# Reading a minibinder interface, substitution by substitution

The target is a DUF4279 domain-containing protein from Gammaproteobacteria, or possibly one domain of it: MNVDMEEKYDTYAYFYVADFECEPDEITHQMGITPTEVTLKGQLLKNGNTRKRSFWKFHSSLPRSEPYQDEHLSNLLPKLLPKKSVIDKLGEQYKVGINCVGFYTNTNSGFHLSAELISACAKLGVSVDFDLYNFSTEAPNA

The starting design is a helical minibinder of 77 residues: MTEEERKNQLMIIELRLEYAEKNLKQVNAGVNLKDKKKFLEEILEDLQNMDPEGENKEVRDKAISILEIVLEKIKKQ

A model of the two together, with the target as the first chain:
């Protein structure tokens, strides 16, 4: 059986705290959450350039092959909502938000936001950015 | 790196190259891309932090070059 259904989705979502100048462990301690990625302004990249901004990121634990952004948000929000007061405080000093990123090869990238999910996003009080790009463009009409 | 890992790396790079090319066309056509600047910079940094070999490196370097042009044009908007 030949199934090209295994073509990849590169789909992820994360909460972030950006542009901090404190030790990232301070953010970890306040949040009570182990970040999935920390990058620091000035950190050397493999090609010799340097990072322009500090990021403290906490990704959805779903695999990057999970194409639906509402699944990633539903994974994140229960973990973030108990930390709302900390997130509000961090947001007074630094940039905070959620980024949802998707690059798709062979599916429609549509997703569903239930009223409950929308309410949860609003309760958290941070912006949610969607950066979604779909290669699979055999659409009948533009 | 396994063959599967190499293929996945190439897919990730090609997705970013196509995205870079689309944004270059848009900015050259006068579309205001200022609100995309932060995301474009993050994609550029992700590519710069990869360590691809052979053909994958060439495709990655092309994507970087295009993104740098796009970002420079955004600064002039």
């Amino acid at each position: 059986m030949n199934v090209d259904m295994e073509e990849k989705y590169d789909t992820y979502a994360y909460f972030y705290v950006a542009d901090f100048e404190c030790e990232p462990d301070e953010i970890t301690h306040q949040m009570g959450i182990t970040p999935t990625e920390v990058t620091l302004k000035g950190q050397l990249l493999k090609n010799g350039n340097t990072r322009k901004r500090s990021f403290w990121k906490f990704h959805s634990s779903l695999p990057r092959s999970e194409p639906y952004q509402d699944e990633h948000l539903s994974n994140l929000l229960p973990k973030l909502l108990p930390k709302k007061s900390v997130i509000d405080k961090l947001g007074e000093q630094y940039k905070v938000g959620i980024n949802c990123v998707g690059f798709y090869t062979n599916t429609n990238s549509g997703f569903h936001l239930s009223a409950e999910l929308i309410s949860a996003c609003a309760k958290l009080g941070v912006s949610v950015d969607f950066d979604l790009y779909n290669f699979s463009t055999e659409a009948p009409n533009a | 790196m396994t063959e599967e890992e190499r293929k996945n790396q190439l897919m990730i790079i090609e997705l970013r190259l196509e995205y870079a090319e689309k944004n270059l066309k848009q900015v050259n056509a006068g579309v205001n891309l200022k609100d995309k600047k932060k995301f474009l910079e993050e994609i550029l940094e992700d590519l710069q932090n990869m360590d691809p070999e052979g053909e994958n490196k060439e495709v990655r370097d092309k994507a970087i070059s295009i993104l740098e042009i796009v970002l420079e044009k955004i600064k002039k908007q």

The site consists mostly of strands. The binder's first helix lies against the target's aromatic Phe103, Tyr133 and Phe135. Its second helix runs past target Val101, Tyr14 and Leu45 and several positive residues, including Arg51, Arg53, Lys57 and Lys95.

All structures and binding effects here come from computation, not experiment. Each round is compared with the working design, the best variant up to that point.

## Round 1: F39K

Problem: Binder Phe39, in helix 2, rests against target Val101, Phe103 and Asp131. Can lysine take its place?

Solution: The variant ranks lower, so Phe39 stays. No reliable pose emerges, but burying a charge on this largely hydrophobic patch is probably costly.

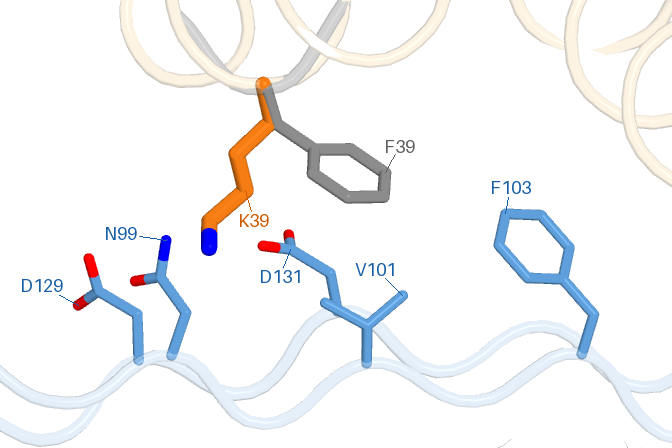
F39K laid onto the earlier pose near target Val101, Phe103 and Asp131, with the old side chain gray, the new one orange and target residues blue. Dashes in these pictures mark polar contacts in a single prediction; the discussion ignores those that don't recur across predictions.

## Round 2: F39Y and I64S

Problem: What if the same Phe39 becomes tyrosine, while binder Ile64, which grazes target Asn47 from helix 3, becomes serine?

Solution: The pair underperforms in silico and is dropped. The pose is again uncertain. The added hydroxyl may fit poorly, or losing isoleucine may loosen the binder's fold.

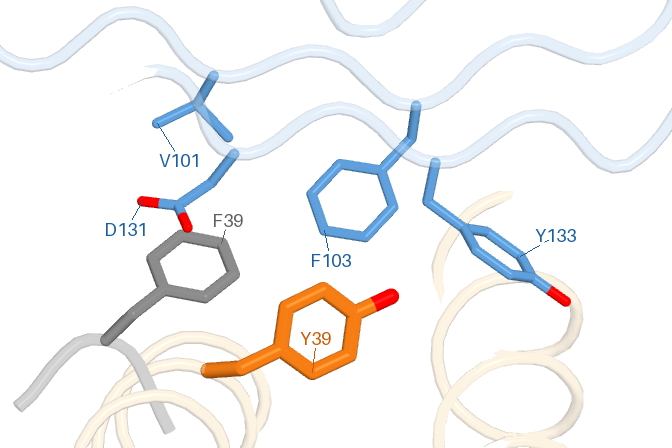
F39Y laid onto the earlier pose, beside target Val101, Phe103, Asp131 and Tyr133.

## Round 3: Y19A

Problem: Binder Tyr19, in helix 1, leans on target Phe103 and Tyr133. What happens when it shrinks to alanine?

Solution: The variant is predicted to bind far more tightly and becomes the working design. Ala19 still touches both rings. Binder Asn23 gains a hydrogen bond to target Tyr133, while binder Phe39 and Ile43 lose contact with target Phe103. A small side chain seems to let the helix settle more comfortably.

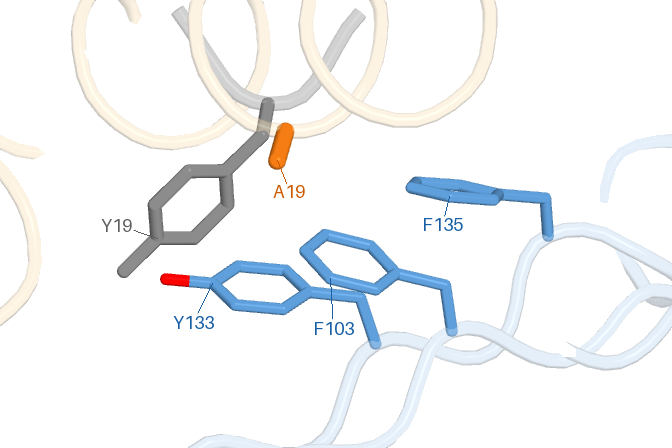
Y19A facing target Phe103, Tyr133 and Phe135.

## Round 4: E18S and E42S

Problem: Binder Glu18 touches target Phe135. Binder Glu42 hydrogen-bonds to target Tyr14, contacts Phe55 and forms a salt bridge with Lys57. How do two serines compare?

Solution: They rank far lower and are discarded. Ser18 still meets Phe135, but Ser42 hardly reaches Lys57, and binder Asp46 now sits near the like-charged target Glu37. Losing the network at position 42 is the likelier cause, though neither substitution is tested alone.

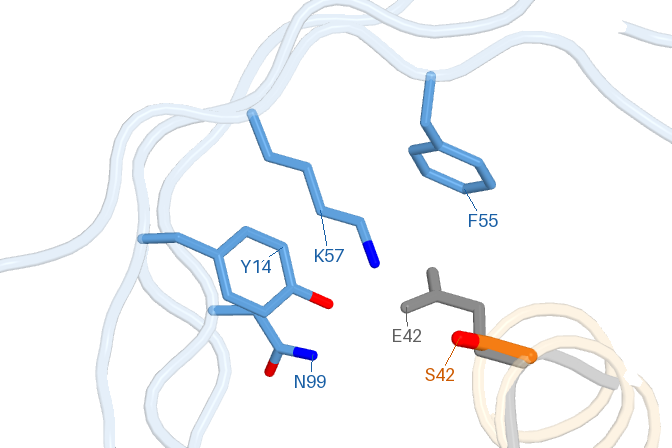
E42S with target Tyr14, Phe55 and Lys57.

## Round 5: E42W

Problem: Can tryptophan replace binder Glu42 against target Tyr14, Phe55 and Lys57?

Solution: This is predicted to be very damaging, and Glu42 remains. The binder cannot be placed with confidence. A bulky, neutral ring cannot form the salt bridge and may crowd the site.

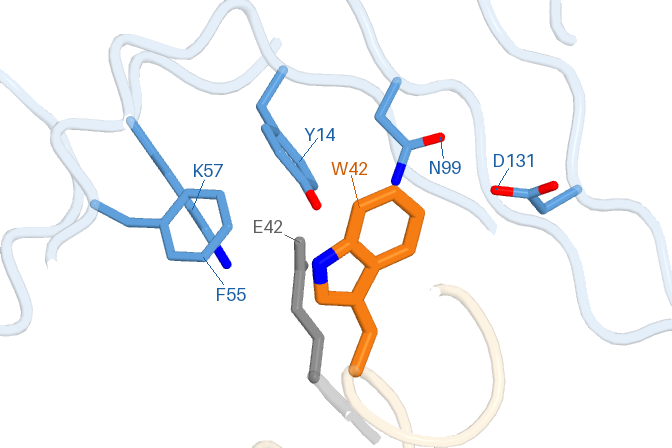
E42W near target Tyr14, Phe55 and Lys57.

## Round 6: E18K and K22Q

Problem: In helix 1, binder Glu18 lies against target Phe135, and binder Lys22 against target Tyr133. What comes of reversing one charge and removing the other?

Solution: The pair outperforms the working design in silico, and both substitutions carry forward. Lys18 keeps the Phe135 contact, while Gln22 only brushes the two rings. These contacts do not explain the gain, although lysine may suit the nearby target Glu138.

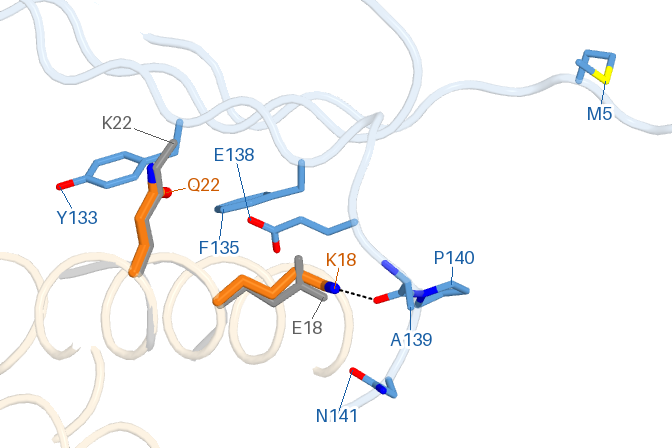
E18K and K22Q alongside target Tyr133, Phe135 and Glu138.

## Round 7: N8Q and L40M

Problem: Binder Asn8 has no consistent target partner, and binder Leu40 just reaches target Tyr133. Do glutamine and methionine make a difference?

Solution: The ranking is essentially unchanged, and neither is kept. Neither new side chain holds a lasting target contact, which probably explains why.

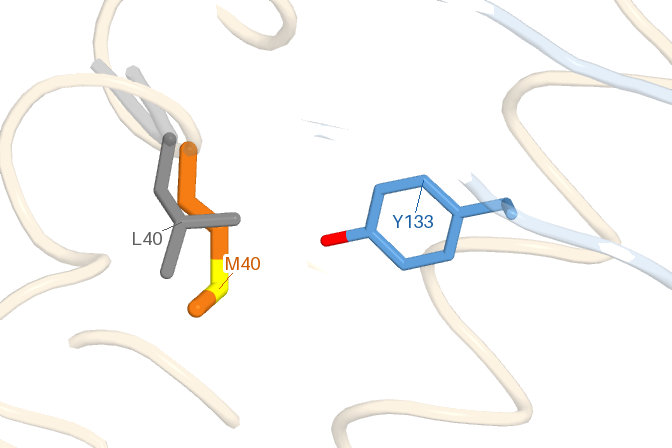
L40M near target Tyr133.

## Round 8: M11L

Problem: Binder Met11 sits against target Lys8. How does branched leucine fare there?

Solution: It is predicted to be tolerated, with no gain, so Met11 stays. Leucine makes the same contact, suggesting that either hydrophobic side chain can cover the lysine's carbon chain.

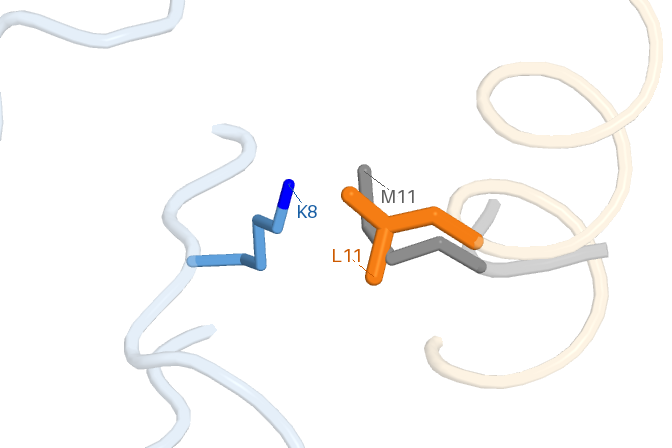
M11L beside target Lys8.

## Round 9: Q22M and K38E

Problem: Binder Gln22 skims target Tyr133 and Phe135. Binder Lys38 hydrogen-bonds to target Tyr16 and touches Phe55 and the positive Arg53. What do methionine and glutamate do here?

Solution: Together they are expected to help, and both join the working design. Met22 nestles against Phe135, while Glu38 trades the old contacts for salt bridges with target Arg53 and Lys95. Turning repulsion into attraction is a plausible reason, but the hydrophobic packing may also contribute.

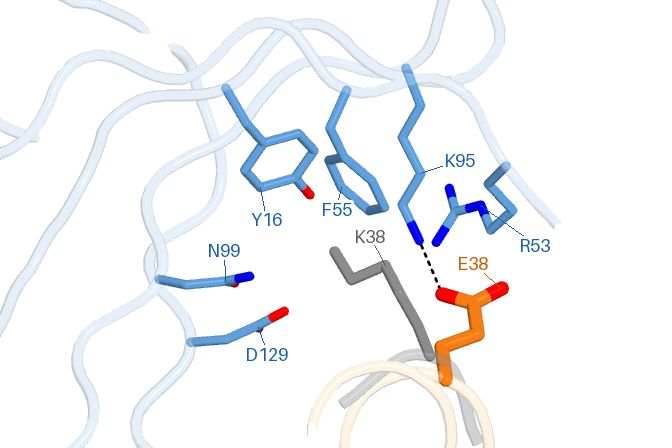
K38E among target Tyr16, Arg53, Phe55 and Lys95.

## Round 10: A19G

Problem: Binder Ala19 touches target Phe103 and Tyr133. Does removing its methyl group matter?

Solution: The variant ranks about level, and Ala19 is retained. Gly19 makes only glancing contact with target Tyr133 and Phe135, so smallness appears to matter more than the methyl's packing.

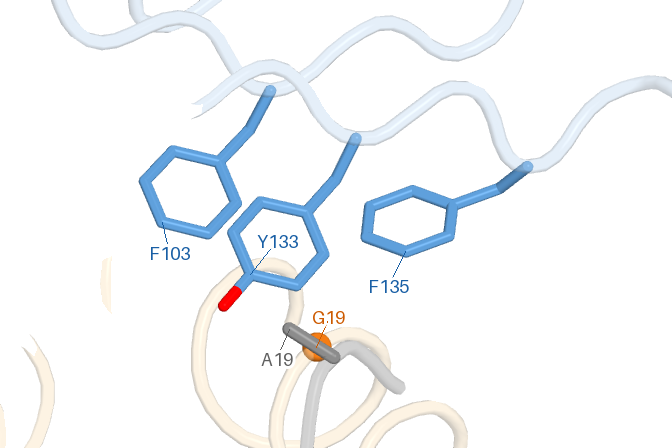
A19G opposite target Phe103, Tyr133 and Phe135.

## Round 11: K18M and N49D

Problem: Binder Lys18 touches target Phe135 and by now forms a salt bridge with Glu138. Binder Asn49 contacts target Leu45 and hydrogen-bonds to the Lys46 backbone. What if they become methionine and aspartate?

Solution: Predicted binding is about the same, so the working design stands. Met18 keeps the packing but loses the salt bridge, while Asp49 preserves its contacts and adds a bridge to target Arg51. The effects may cancel, or both may be small.

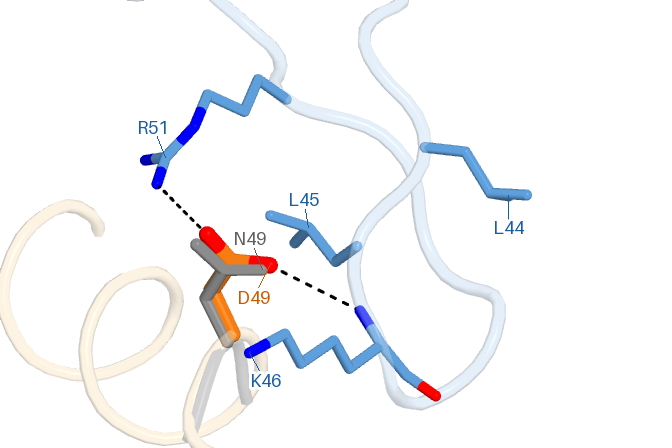
N49D with target Leu45, Lys46 and Arg51.

## Round 12: L15Y and E42Q

Problem: Binder Leu15 lies on target Phe103 and Phe135, and binder Glu42 engages target Tyr14, Phe55 and Lys57. How do tyrosine and glutamine perform?

Solution: The pair is predicted to be neutral and is not adopted. Tyr15 adds contacts with target Asp10 and Thr105 and a hydrogen bond to the Lys8 backbone. Gln42 keeps all its partners, and its hydrogen bond to Lys57 may stand in for the salt bridge.

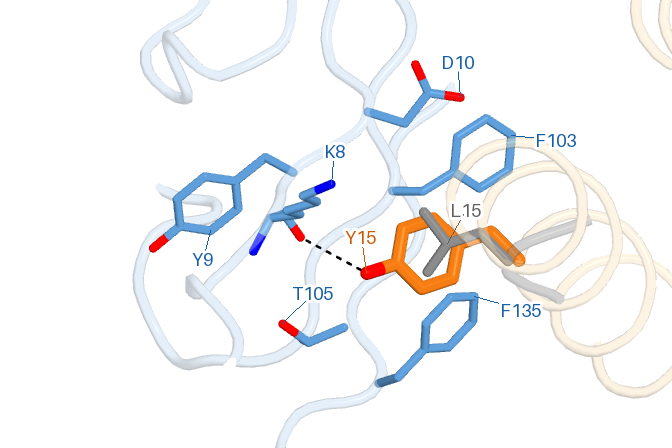
L15Y among target Lys8, Asp10, Phe103, Thr105 and Phe135.

## Round 13: L15M

Problem: What about flexible methionine where binder Leu15 meets target Phe103 and Phe135?

Solution: It ranks much the same, leaving Leu15 in place. Met15 holds both rings and also reaches target Lys8, Tyr9 and Asp10. Covering the rings may be all this position needs to do.

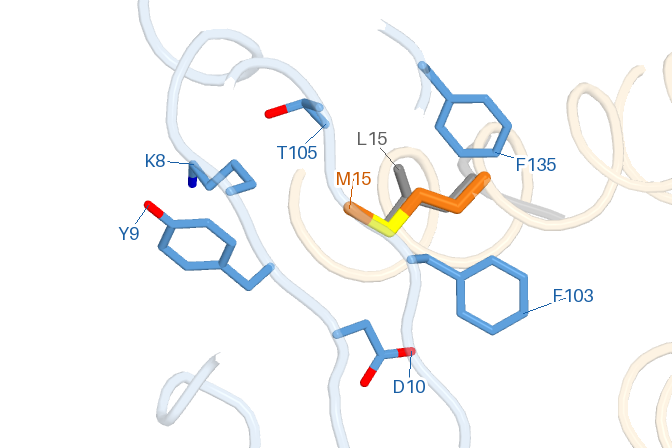
L15M with target Lys8, Tyr9, Asp10, Phe103 and Phe135.

## Round 14: E42D and N49D

Problem: Binder Glu42 reaches target Tyr14, Phe55 and Lys57, while binder Asn49 meets target Leu45 and Lys46. Can aspartate serve at both positions?

Solution: The substitutions are predicted to be tolerated but are not carried forward. Asp42 retains only the Lys57 salt bridge. Binder Asp49 and Asp46 both pair with target Arg51, and binder Arg16 hydrogen-bonds to target Tyr12, perhaps compensating for the shorter reach.

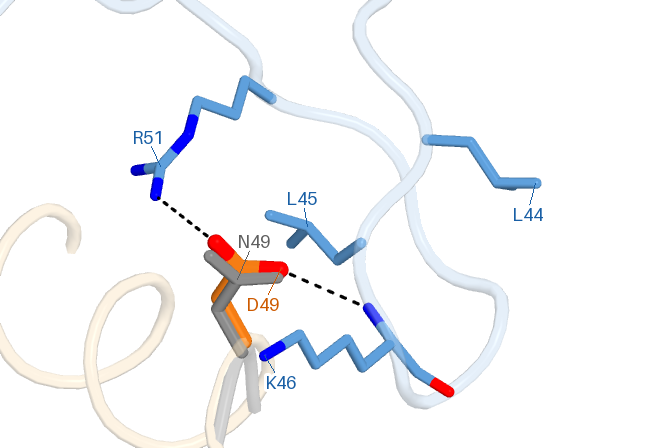
N49D next to target Leu45, Lys46 and Arg51.

## Round 15: K18R and N23Y

Problem: Binder Lys18 contacts target Phe135 and Glu138, and binder Asn23 touches and hydrogen-bonds to target Tyr133. What follows from arginine and tyrosine?

Solution: The variant is predicted to bind more weakly and is set aside. Tyr23 keeps its interactions, but Arg18 retains only Phe135. Binder Ala19 also loses target Phe103, and binder Met22 loses Phe135. One or both larger side chains may nudge helix 1 out of position.

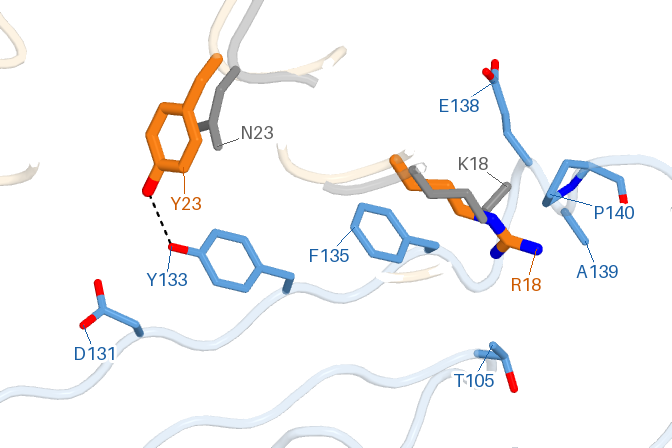
K18R and N23Y near target Tyr133, Phe135 and Glu138.

## Round 16: A19I

Problem: Binder Ala19 faces the rings of target Phe103 and Tyr133. How does the more hydrophobic isoleucine compare?

Solution: It is expected to hurt badly, so Ala19 stays. Ile19 adds target Phe135, binder Glu38 presses against target Arg53, and binder Phe39 regains target Phe103. However, binder Asn23 loses its packing against Tyr133. As with tyrosine, bulk here probably changes how the binder sits.

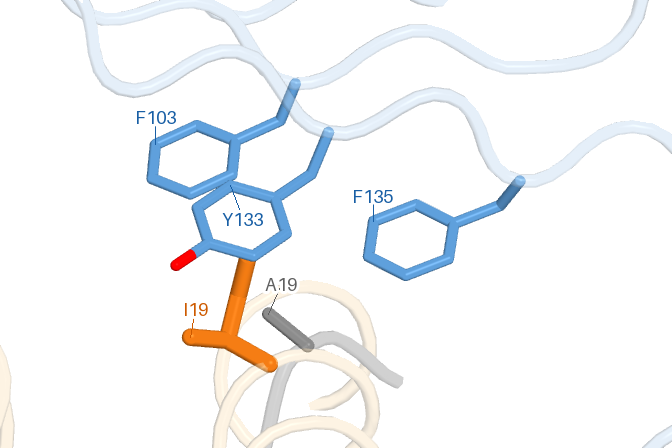
A19I against target Phe103, Tyr133 and Phe135.

## The design with E18K, Y19A, K22M and K38E

The best design overall ranks far higher than the start and has a confidently predicted interface: MTEEERKNQLMIIELRLKAAEMNLKQVNAGVNLKDKKEFLEEILEDLQNMDPEGENKEVRDKAISILEIVLEKIKKQ

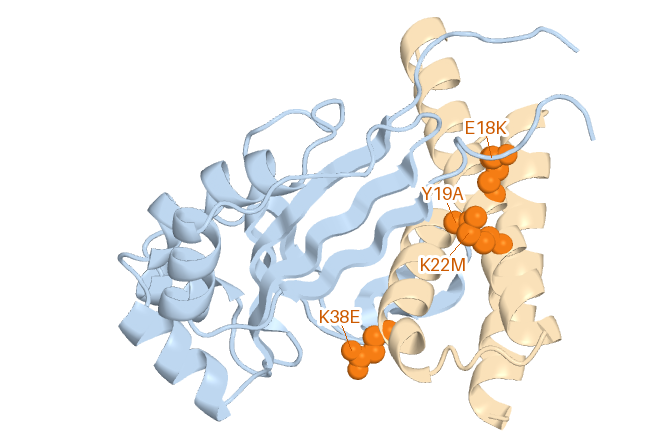
The final complex, with the target pale blue, the binder pale orange and the side chains that differ from the start as orange spheres.

## What this target wants

On binder helix 1, the predictions most clearly favor a small residue at position 19. Alanine and glycine both suit the target's aromatic patch, while tyrosine and isoleucine rank far lower. Around it, leucine, methionine or tyrosine at 15 can cover target Phe103 and Phe135. The favored design also has Lys18 and Met22 on target Phe135 and Asn23 bonded to target Tyr133, though these positions are only varied in pairs.

On helix 2, the predictions favor phenylalanine at 39 and glutamate at 38, facing target Arg53 and Lys95. Position 42 appears to need an acid or amide that reaches target Lys57.

The things to avoid are bulk at 19, lysine at 39, and tryptophan or probably serine at 42. The pairs F39Y with I64S and K18R with N23Y also rank lower. Extra contacts alone do not reliably improve predicted binding.